# Side-chain swaps in a minibinder against an archaeal isomerase

The target is 1-(5-phosphoribosyl)-5-[(5-phosphoribosylamino)methylideneamino] imidazole-4-carboxamide isomerase from Methanocaldococcus jannaschii.

Target sequence: MIIIPAVDLKDKKCVQLIQGDPNKKHLELNNPVEVAKKFVDEGAEYLHIIDLDAAFGTGNNRDVIKNIIKEVNVPVEVGGGIRNLEIAKELISLGVDRVIVGTKAILEPKFIDDLNKEIGKDKIVLAVECKEGKVVIKGWKEKVDKTPIEVIKEFEDKVGYILFTNVDVEGLLKGINVDIIKELIEKTDIPIIYSGGITTLEDIKALKELGIYGVVIGSALYKGLIDLKKALEIVKN

Starting minibinder, the first template: MSEEDKLVKYLVKTMRKVSKSDDKGENEKLIDEAVDKIQEYVKNSDEDSDEIMASLVKKIEAAGVKIYQFADDFAPD

Predicted starting complex, target first:
Amino acid sequence: MIIIPAVDLKDKKCVQLIQGDPNKKHLELNNPVEVAKKFVDEGAEYLHIIDLDAAFGTGNNRDVIKNIIKEVNVPVEVGGGIRNLEIAKELISLGVDRVIVGTKAILEPKFIDDLNKEIGKDKIVLAVECKEGKVVIKGWKEKVDKTPIEVIKEFEDKVGYILFTNVDVEGLLKGINVDIIKELIEKTDIPIIYSGGITTLEDIKALKELGIYGVVIGSALYKGLIDLKKALEIVKN
Amino acid sequence: MSEEDKLVKYLVKTMRKVSKSDDKGENEKLIDEAVDKIQEYVKNSDEDSDEIMASLVKKIEAAGVKIYQFADDFAPD
């Protein structure tokens, strides 16, 4: 199992929402390249980057992403605002290993067909966000009347990876959604990357034992709730 | 005042209220109501939904709200 630190970008800064904070508290770090380098120096083998300016359509952080790729020797995946083939191709040309697509792909499945033809399925991560057993469209909180399994089965031959996110922060603080993860692992062979609510080394160990391919860890690393070196020791075996 | 400016004023007020309250249930209701109003505004507009979101975010940030604190609730793709 791979540990994947998250580096979320806004206005050329690294930002992180403090998970489980009812007031939406956050961290801002002025040097996202140094944050990325620190994770890799600690032993991270892959990075997860979300461009929030691109996601909101207010700009982008591609110069920062390019500098991260230049300064680290590990692959990175990038999401946020990937709404057409030209954006995806630009990110690949910068040296991005995988592009993360969600809302556009789920609403317009032809986009995935075109993207797969252009860059190949191994460079595509489908983001599937779940609330109360149903897929949700981020930004609008609209539920699609499909389970995560139904969406994954529709796309599993067209993408290389699934990023499965639990958007219910309260549910994650009360435990990992183990039952749905077990069902995902049993019903599909596509590599599953899990994100959301990982706060302890025990969470990481449980996800490894379930057969998860990778875990994205955000606020827990920035808050010091999880020591990255210890997390990496757990997954080496 | 434009309909968009009225919506922005409502969203800014809502986001500030959520940022100051520890009542998780009330905060969830406020966010759900805000999402519903954005969806209705988008439905009633001939503009592209991505362009609408970008315009709303720019105006919300101009009012001093850090929109990325609400990224899990409002960020499309």
């Amino acid at each position: 199992m791979i540990i994947i630190p998250a580096v979320d970008l806004k206005d050329k800064k690294c930002v992180q929402l403090i998970q489980g904070d009812p007031n939406k508290k956050h961290l801002e770090l002025n040097n996202p390249v140094e944050v990325a380098k620190k994770f890799v120096d600690e032993g991270a083998e892959y990075l997860h980057i979300i461009d929030l300016d691109a996601a909101f359509g207010t700009g982008n952080n591609r110069d920062v992403i390019k500098n991260i790729i230049k300064e680290v020797n590990v692959p990175v995946e990038v999401g946020g605002g990937i709404r057409n083939l030209e954006i995806a191709k630009e990110l690949i040309s910068l040296g991005v290993d995988r592009v993360i697509v969600g809302t556009k792909a789920i609403l317009e499945p032809k986009f995935i067909d075109d993207l797969n033809k252009e860059i190949g399925k191994d460079k595509i991560v489908l983001a599937v966000e779940c609330k109360e057993g149903k897929v949700v469209i981020k930004g609008w909180k609209e539920k699609v009347d499909k389970t995560p399994i139904e969406v994954i089965k529709e796309f599993e031959d067209k993408v290389g990876y699934i990023l499965f996110t639990n958007v219910d922060v309260e549910g994650l603080l009360k435990g990992i959604n183990v039952d749905i993860i077990k069902e995902l692992i049993e019903k599909t062979d596509i590599p599953i990357i899990y994100s959301g609510g990982i706060t302890t080394l025990e969470d990481i160990k449980a996800l490894k034992e379930l057969g998860i391919y990778g875990v994205v860890i955000g606020s827990a690393l920035y808050k010091g709730l999880i020591d990255l070196k210890k997390a990496l020791e757990i997954v080496k075996n | 005042m434009s309909e968009e400016d009225k919506l922005v004023k409502y969203l800014v007020k809502t986001m500030r209220k959520v940022s100051k309250s520890d009542d998780k249930g009330e905060n969830e209701k406020l966010i759900d109501e805000a999402v519903d109003k954005i969806q209705e505004y988008v439905k009633n507009s001939d503009e592209d939904s991505d362009e609408i979101m970008a315009s709303l975010v720019k105006k919300i940030e101009a009012a001093g709200v850090k929109i990325y604190q609400f990224a899990d609730d409002f960020a499309p793709d």

All structures and outcomes here are computational predictions, unconfirmed by experiment.

## F74L and D77G

Binder Phe74 grazes target Phe56 and Gly139, while the binder's terminal Asp77 hydrogen-bonds to target Gly81, Thr103 and Lys104. Swapping both is predicted to be harmless but no help, and the template stays.

Leu74 makes a backbone hydrogen bond with target Gly139, and Gly77 retains only a backbone bond to Thr103. Either the aspartate's network contributes little or gains elsewhere offset its loss.

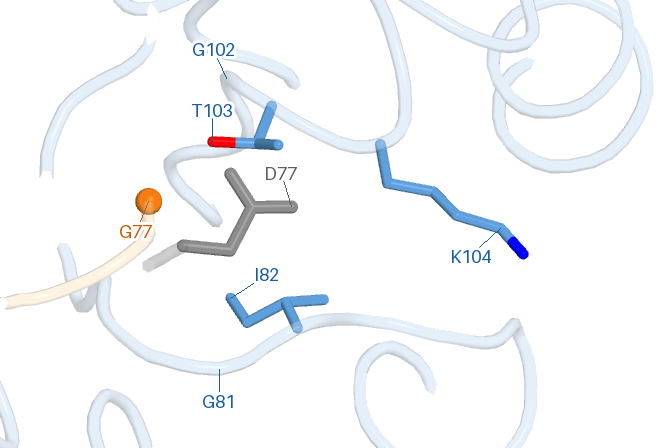
D77G near target Gly81, Thr103 and Lys104, with the old side chain gray, the new residue orange and target residues blue. In every panel, a dashed line is a polar contact in that particular model; the discussion ignores those that don't recur across predictions.

## V57L and F70M

Val57, in binder helix 3, rests against target Phe56 and Thr58, and Phe70, in helix 4, against target Lys24. The mutant ranks far worse.

It cannot be placed reliably on the target, so no new contacts can be read. Leucine may crowd the valine's space, or flexible methionine may substitute poorly for a flat ring.

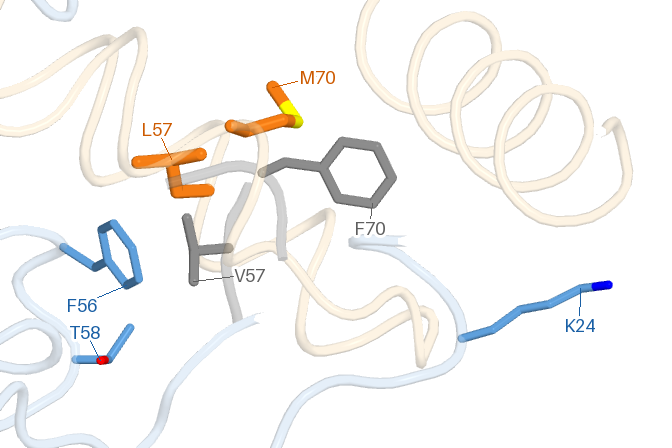
V57L and F70M with target Lys24, Phe56 and Thr58.

## Y68F and F74H

In binder helix 4, Tyr68 lies against target Lys10, Val15, His26 and Glu28, hydrogen-bonding to the histidine and glutamate. Phe74 skims target Phe56 and Gly139. Predicted binding is much weaker after these swaps.

No dependable arrangement of the complex emerges. Losing the tyrosine hydroxyl without adding surface could be costly, but so could a polar ring at position 74.

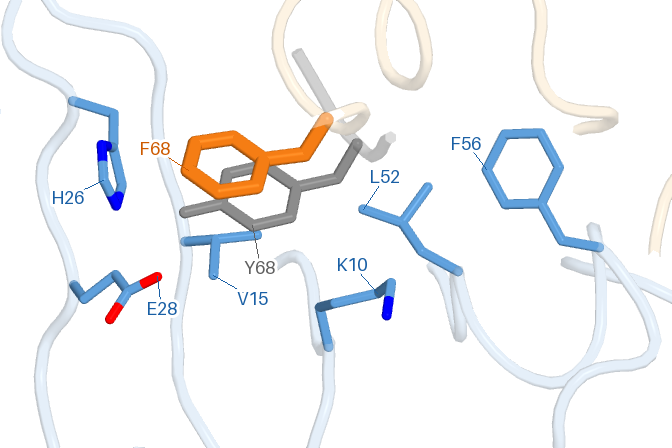
Y68F among target Lys10, Val15, His26 and Glu28.

## Q69L and D77G

Binder Gln69, in helix 4, hydrogen-bonds to target His26 and the backbone of target Lys24, while Asp77 holds the binder's tail near target Thr103. This pair is predicted to be very harmful.

The binder's placement becomes uncertain. Since D77G is tolerated alongside F74L, suspicion falls on Q69L, as leucine cannot reproduce the amide's hydrogen bonds.

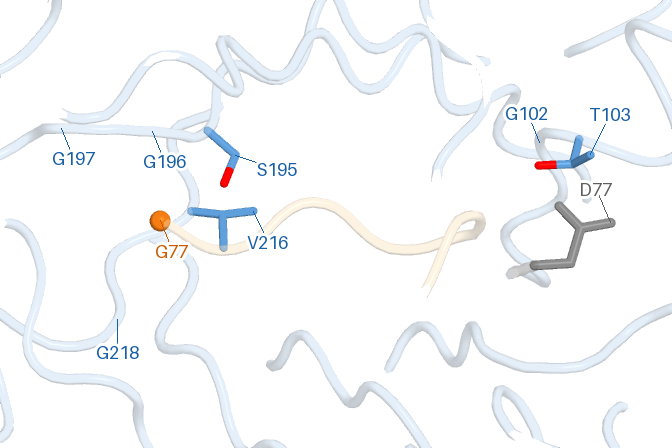
D77G, with the mutant overlaid on the template's pose, near target Gly102 and Thr103.

## V35D and F70W

Val35, in binder helix 2, lies at the edge of target Trp140, and binder Phe70 leans on target Lys24. The mutant ranks about level with the template and is not adopted.

Asp35 remains peripheral, which may explain why its charge is tolerated. Trp70 still meets the lysine, suggesting that another aromatic face can serve there.

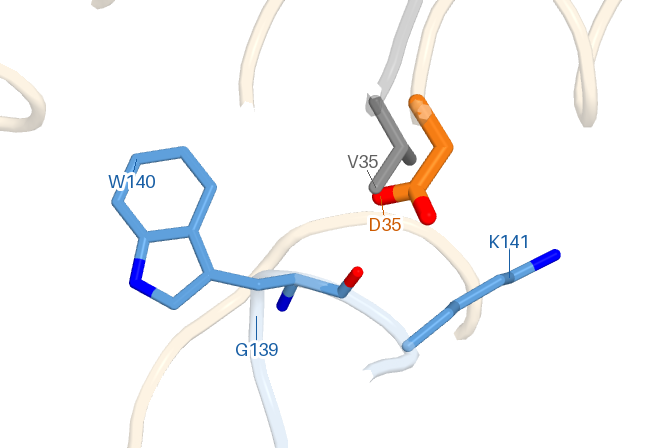
V35D beside target Gly139, Trp140 and Lys141.

## S19Y and Y68W

Ser19, in binder helix 1, scarcely reaches target Asn23, whereas Tyr68 covers target Lys10, Val15, His26 and Glu28. Together the swaps are predicted to improve binding, and this mutant becomes the template.

Tyr19 hydrogen-bonds to target His26. Trp68 gives up the tyrosine's hydrogen bonds but extends its contact to target Gln16 and Leu17. The broader ring, the new bond or both apparently outweigh the losses, which include bonds to target Pro22 and Asn23.

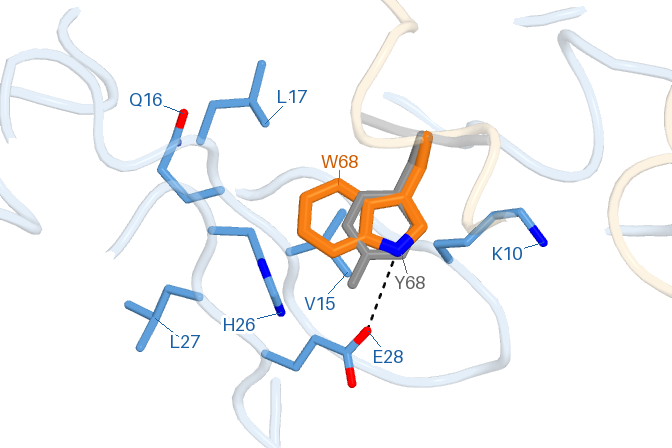
Y68W with target Lys10, Val15, Gln16, Leu17, His26 and Glu28.

## Q39E and W68Y

Gln39, in binder helix 2, lies against target Trp140 and bonds to its backbone. Trp68 spans the target strands carrying Val15 and His26. The mutant ranks worse.

Glu39 only brushes target Trp140 and Glu142, and Tyr68 regains a bond to target Glu28 but loses Gln16 and Leu17. The smaller ring may be responsible, as may placing an acid near Glu142.

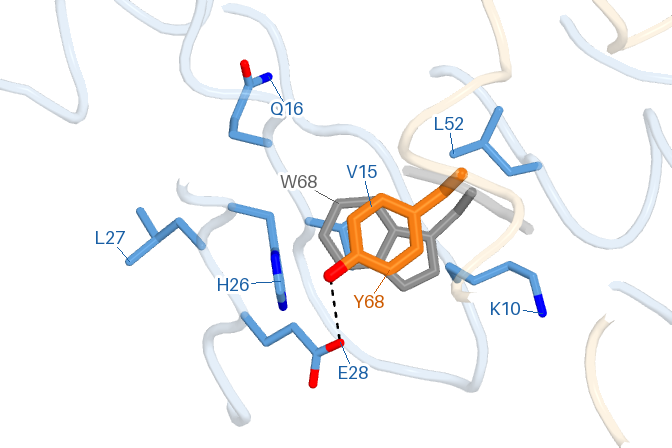
W68Y against target Lys10, Val15, Gln16, His26 and Glu28.

## I38V and F74Y

Ile38, in binder helix 2, presses on target Trp140, and Phe74 lightly touches target Phe56, Gly139 and Trp140. These conservative swaps are predicted to impair binding.

Both new residues keep their predecessors' partners, although binder Met53 loses target Phe56. The contacts offer no clear explanation.

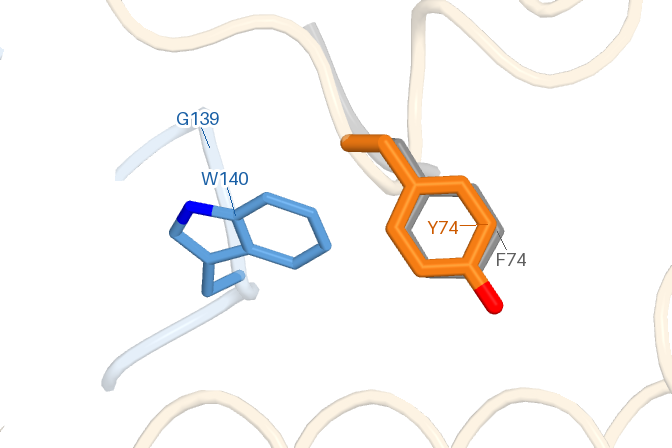
F74Y beside target Gly139 and Trp140.

## Y19L and K58R

Binder Tyr19 hydrogen-bonds to target His26, and Lys58, in helix 3, lies along target Thr58. Predicted binding is stronger, so both swaps join Trp68 in the template.

Leu19 settles against target Lys24, whose aliphatic stem suits a nonpolar partner. Arg58 keeps Thr58 and adds a hydrogen bond to the backbone of target Gly57, plausibly through its longer reach. Bonds to target Pro22 and Asn23 also return. Neither swap can be credited alone.

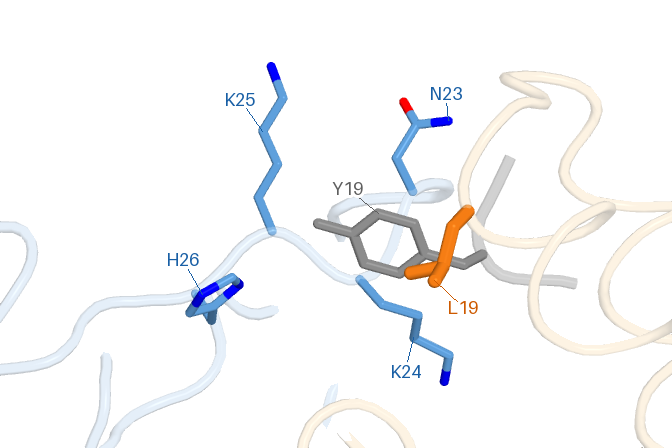
Y19L near target Asn23, Lys24, Lys25 and His26.

## Q39K and R58H

Binder Gln39 and Arg58 bond to the target backbone at Trp140 and Gly57, respectively. Replacing them is predicted to impair binding severely.

Lys39 preserves its bond and also reaches target Glu142. His58 still touches target Thr58, but both it and binder Ala54 lose their hold on Gly57. This points tentatively to histidine being too short to secure helix 3.

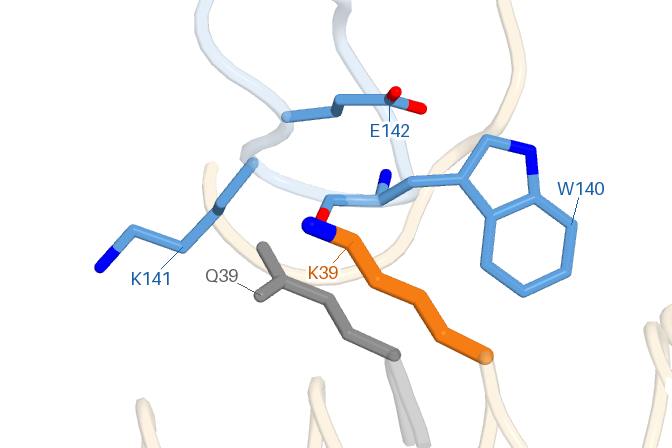
Q39K with target Trp140, Lys141 and Glu142.

## D22E and V42L

Asp22, in a binder loop, hydrogen-bonds to target Asn23, and Val42, in helix 2, sits against target Trp140. With each side chain one carbon larger, the mutant ranks far worse.

Glu22 loses the bond. Leu42 stays on Trp140, but binder Ser49 leaves that ring, and helix 3 also loosens at target Phe56 and Gly57. Extra bulk may disturb a close fit.

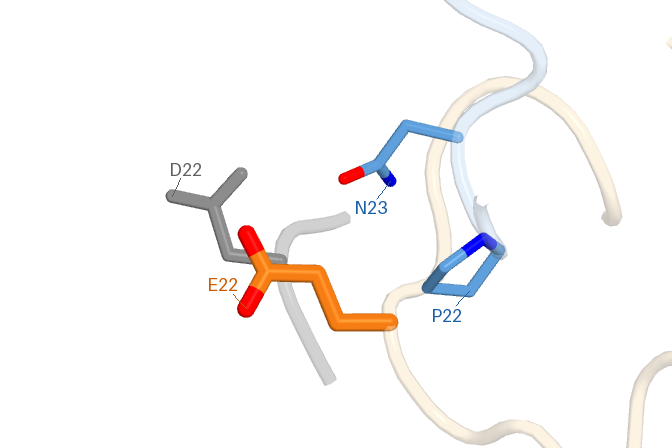
D22E next to target Pro22 and Asn23.

## Q39I and P76L

Binder Gln39 both touches and bonds to target Trp140, while Pro76, in the tail, nestles among target Ala55, Phe56 and Gly139. The combination is predicted to be harmful.

Ile39 keeps the packing without the hydrogen bond, and Leu76 retains only Gly139. Binder Phe74 also loses its backbone bond to Gly139, so proline's rigidity may help position this segment.

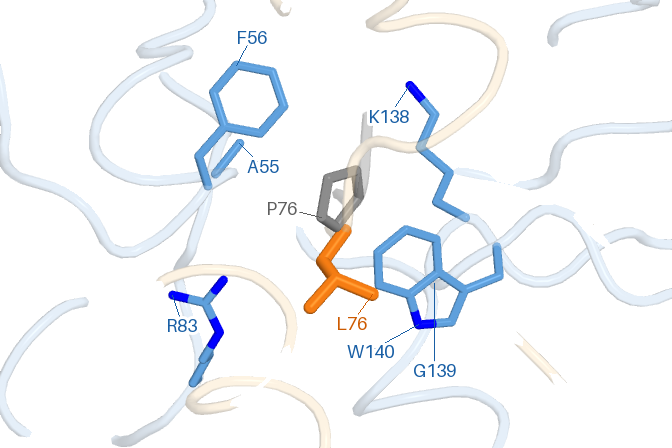
P76L among target Ala55, Phe56 and Gly139.

## D22L and E28K

Binder Asp22 bonds to target Asn23, whereas the binder's own Glu28 has no lasting partner on the target. Predicted binding is weaker for this mutant.

Leu22 touches Asn23 without bonding to it, and Lys28 remains unengaged. The missing hydrogen bond is a plausible cause, though the charge reversal could act indirectly.

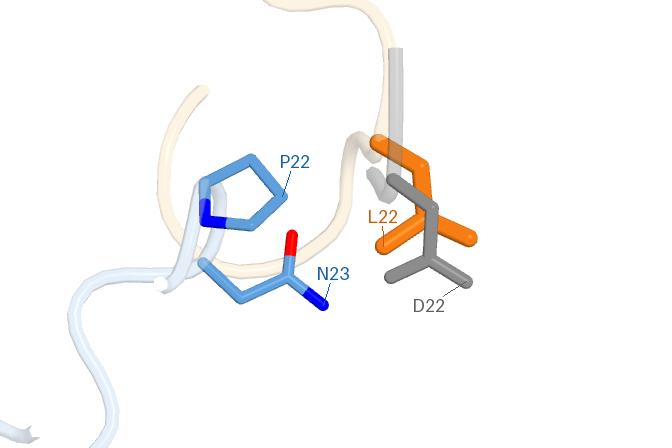
D22L beside target Pro22 and Asn23.

## D22T and W68T

Binder Asp22 pairs with target Asn23, and Trp68 spreads over target Lys10, Val15, Leu17, His26 and Glu28. With threonine at both positions, the design ranks worse.

Thr22 trades the hydrogen bond for contact with target Pro22, and Thr68 reaches only Val15 and His26. A small side chain probably covers these strands poorly, but the lost bond may matter too.

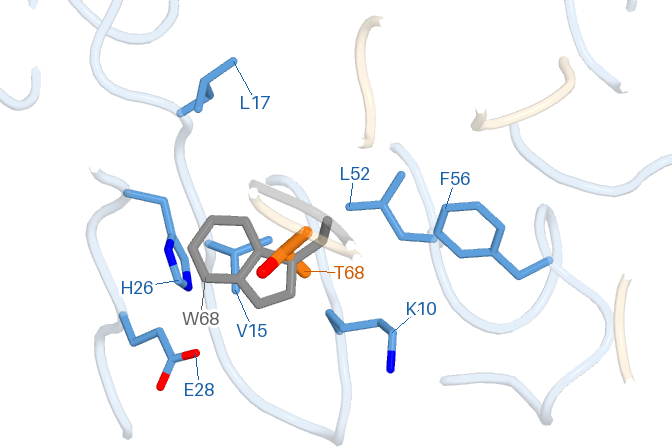
W68T with target Lys10, Val15, Leu17, His26 and Glu28.

## I31Q and D72Y

Ile31, in binder helix 2, just reaches target Lys24, and Asp72, in helix 4, grazes target Leu17 and Lys141. The swaps are predicted to be strongly harmful.

Gln31 has no stable target contact, and Tyr72 only skims target Asp8 and Lys138. Elsewhere, hydrogen bonds to target Pro22, Asn23 and Trp140 disappear, hinting at a shift in the binder's fold or seating.

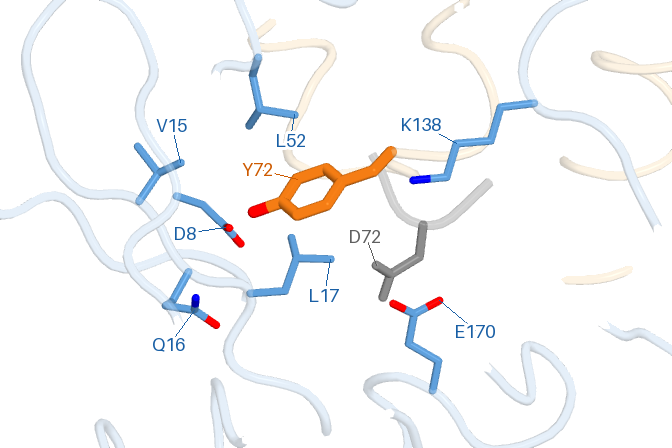
D72Y near target Asp8, Leu17 and Lys138.

## K24G and F74M

The binder's Lys24, in helix 2, makes glancing contact with target Pro22, and Phe74 shares a backbone hydrogen bond with target Gly139. Predicted binding becomes far weaker.

Gly24 stays marginal, while Met74 exchanges the bond for contact with target Trp140, which binder Ser49 loses. Glycine may destabilize its helix, or methionine may upset the packing around the tryptophan.

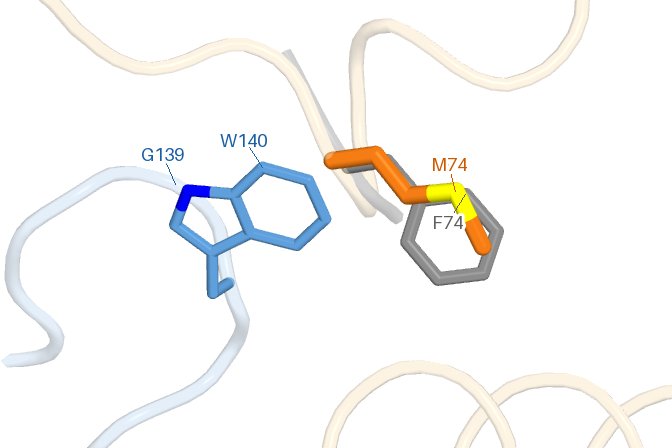
F74M with target Gly139 and Trp140.

## D50H and D72Q

Asp50, in binder helix 3, forms a salt bridge with target Arg83, and Asp72 lies at the fringe of target Leu17 and Lys141. This mutant ranks worse.

His50 still touches and hydrogen-bonds to Arg83, and Gln72 merely brushes target Lys138. A largely neutral histidine probably cannot replace the charge pairing, although the two swaps are not tested apart.

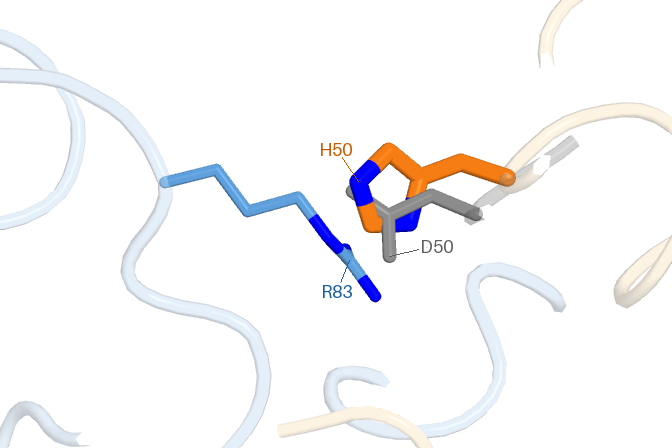
D50H facing target Arg83.

## What the target wants from a binder

The best design is the template carrying S19L, K58R and Y68W relative to the start, and its predicted binding is far stronger than the starting design's.

Final sequence: MSEEDKLVKYLVKTMRKVLKSDDKGENEKLIDEAVDKIQEYVKNSDEDSDEIMASLVRKIEAAGVKIWQFADDFAPD

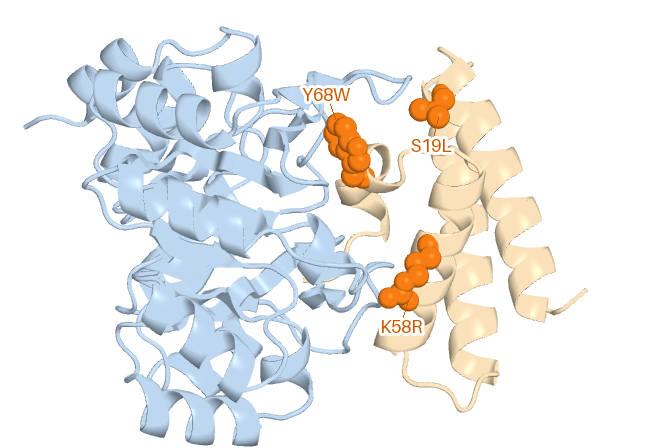
The final complex, with the target pale blue, the binder pale orange and the side chains changed by S19L, K58R and Y68W as orange spheres.

The predictions favor a broad aromatic side chain at binder position 68, where tryptophan covers the target strands around Val15, Leu17 and His26. They also favor leucine at 19, against target Lys24, together with arginine at 58, which reaches the backbone of target Gly57. Each arrives in a double swap, so its individual contribution is uncertain.

Much of the remaining interface is close packing. Binder Val35, Ile38, Gln39, Val42 and Met53 surround target Trp140, while binder Met53, Val57, Ile67 and Pro76 meet target Phe56. Around these patches the predictions favor keeping the binder's polar partners: Asp22 for target Asn23, Gln39 for the Trp140 backbone, Gln69 for His26 and negatively charged Asp50 for Arg83. An aromatic ring at binder position 70 suits target Lys24.

The predictions disfavor mutants that resize the snug aliphatic residues, shrink Trp68 or Arg58, replace Pro76 or remove those polar partners. Light contact with the target is no guarantee that a position is free to change, as the paired swaps at binder positions 31 and 72 suggest.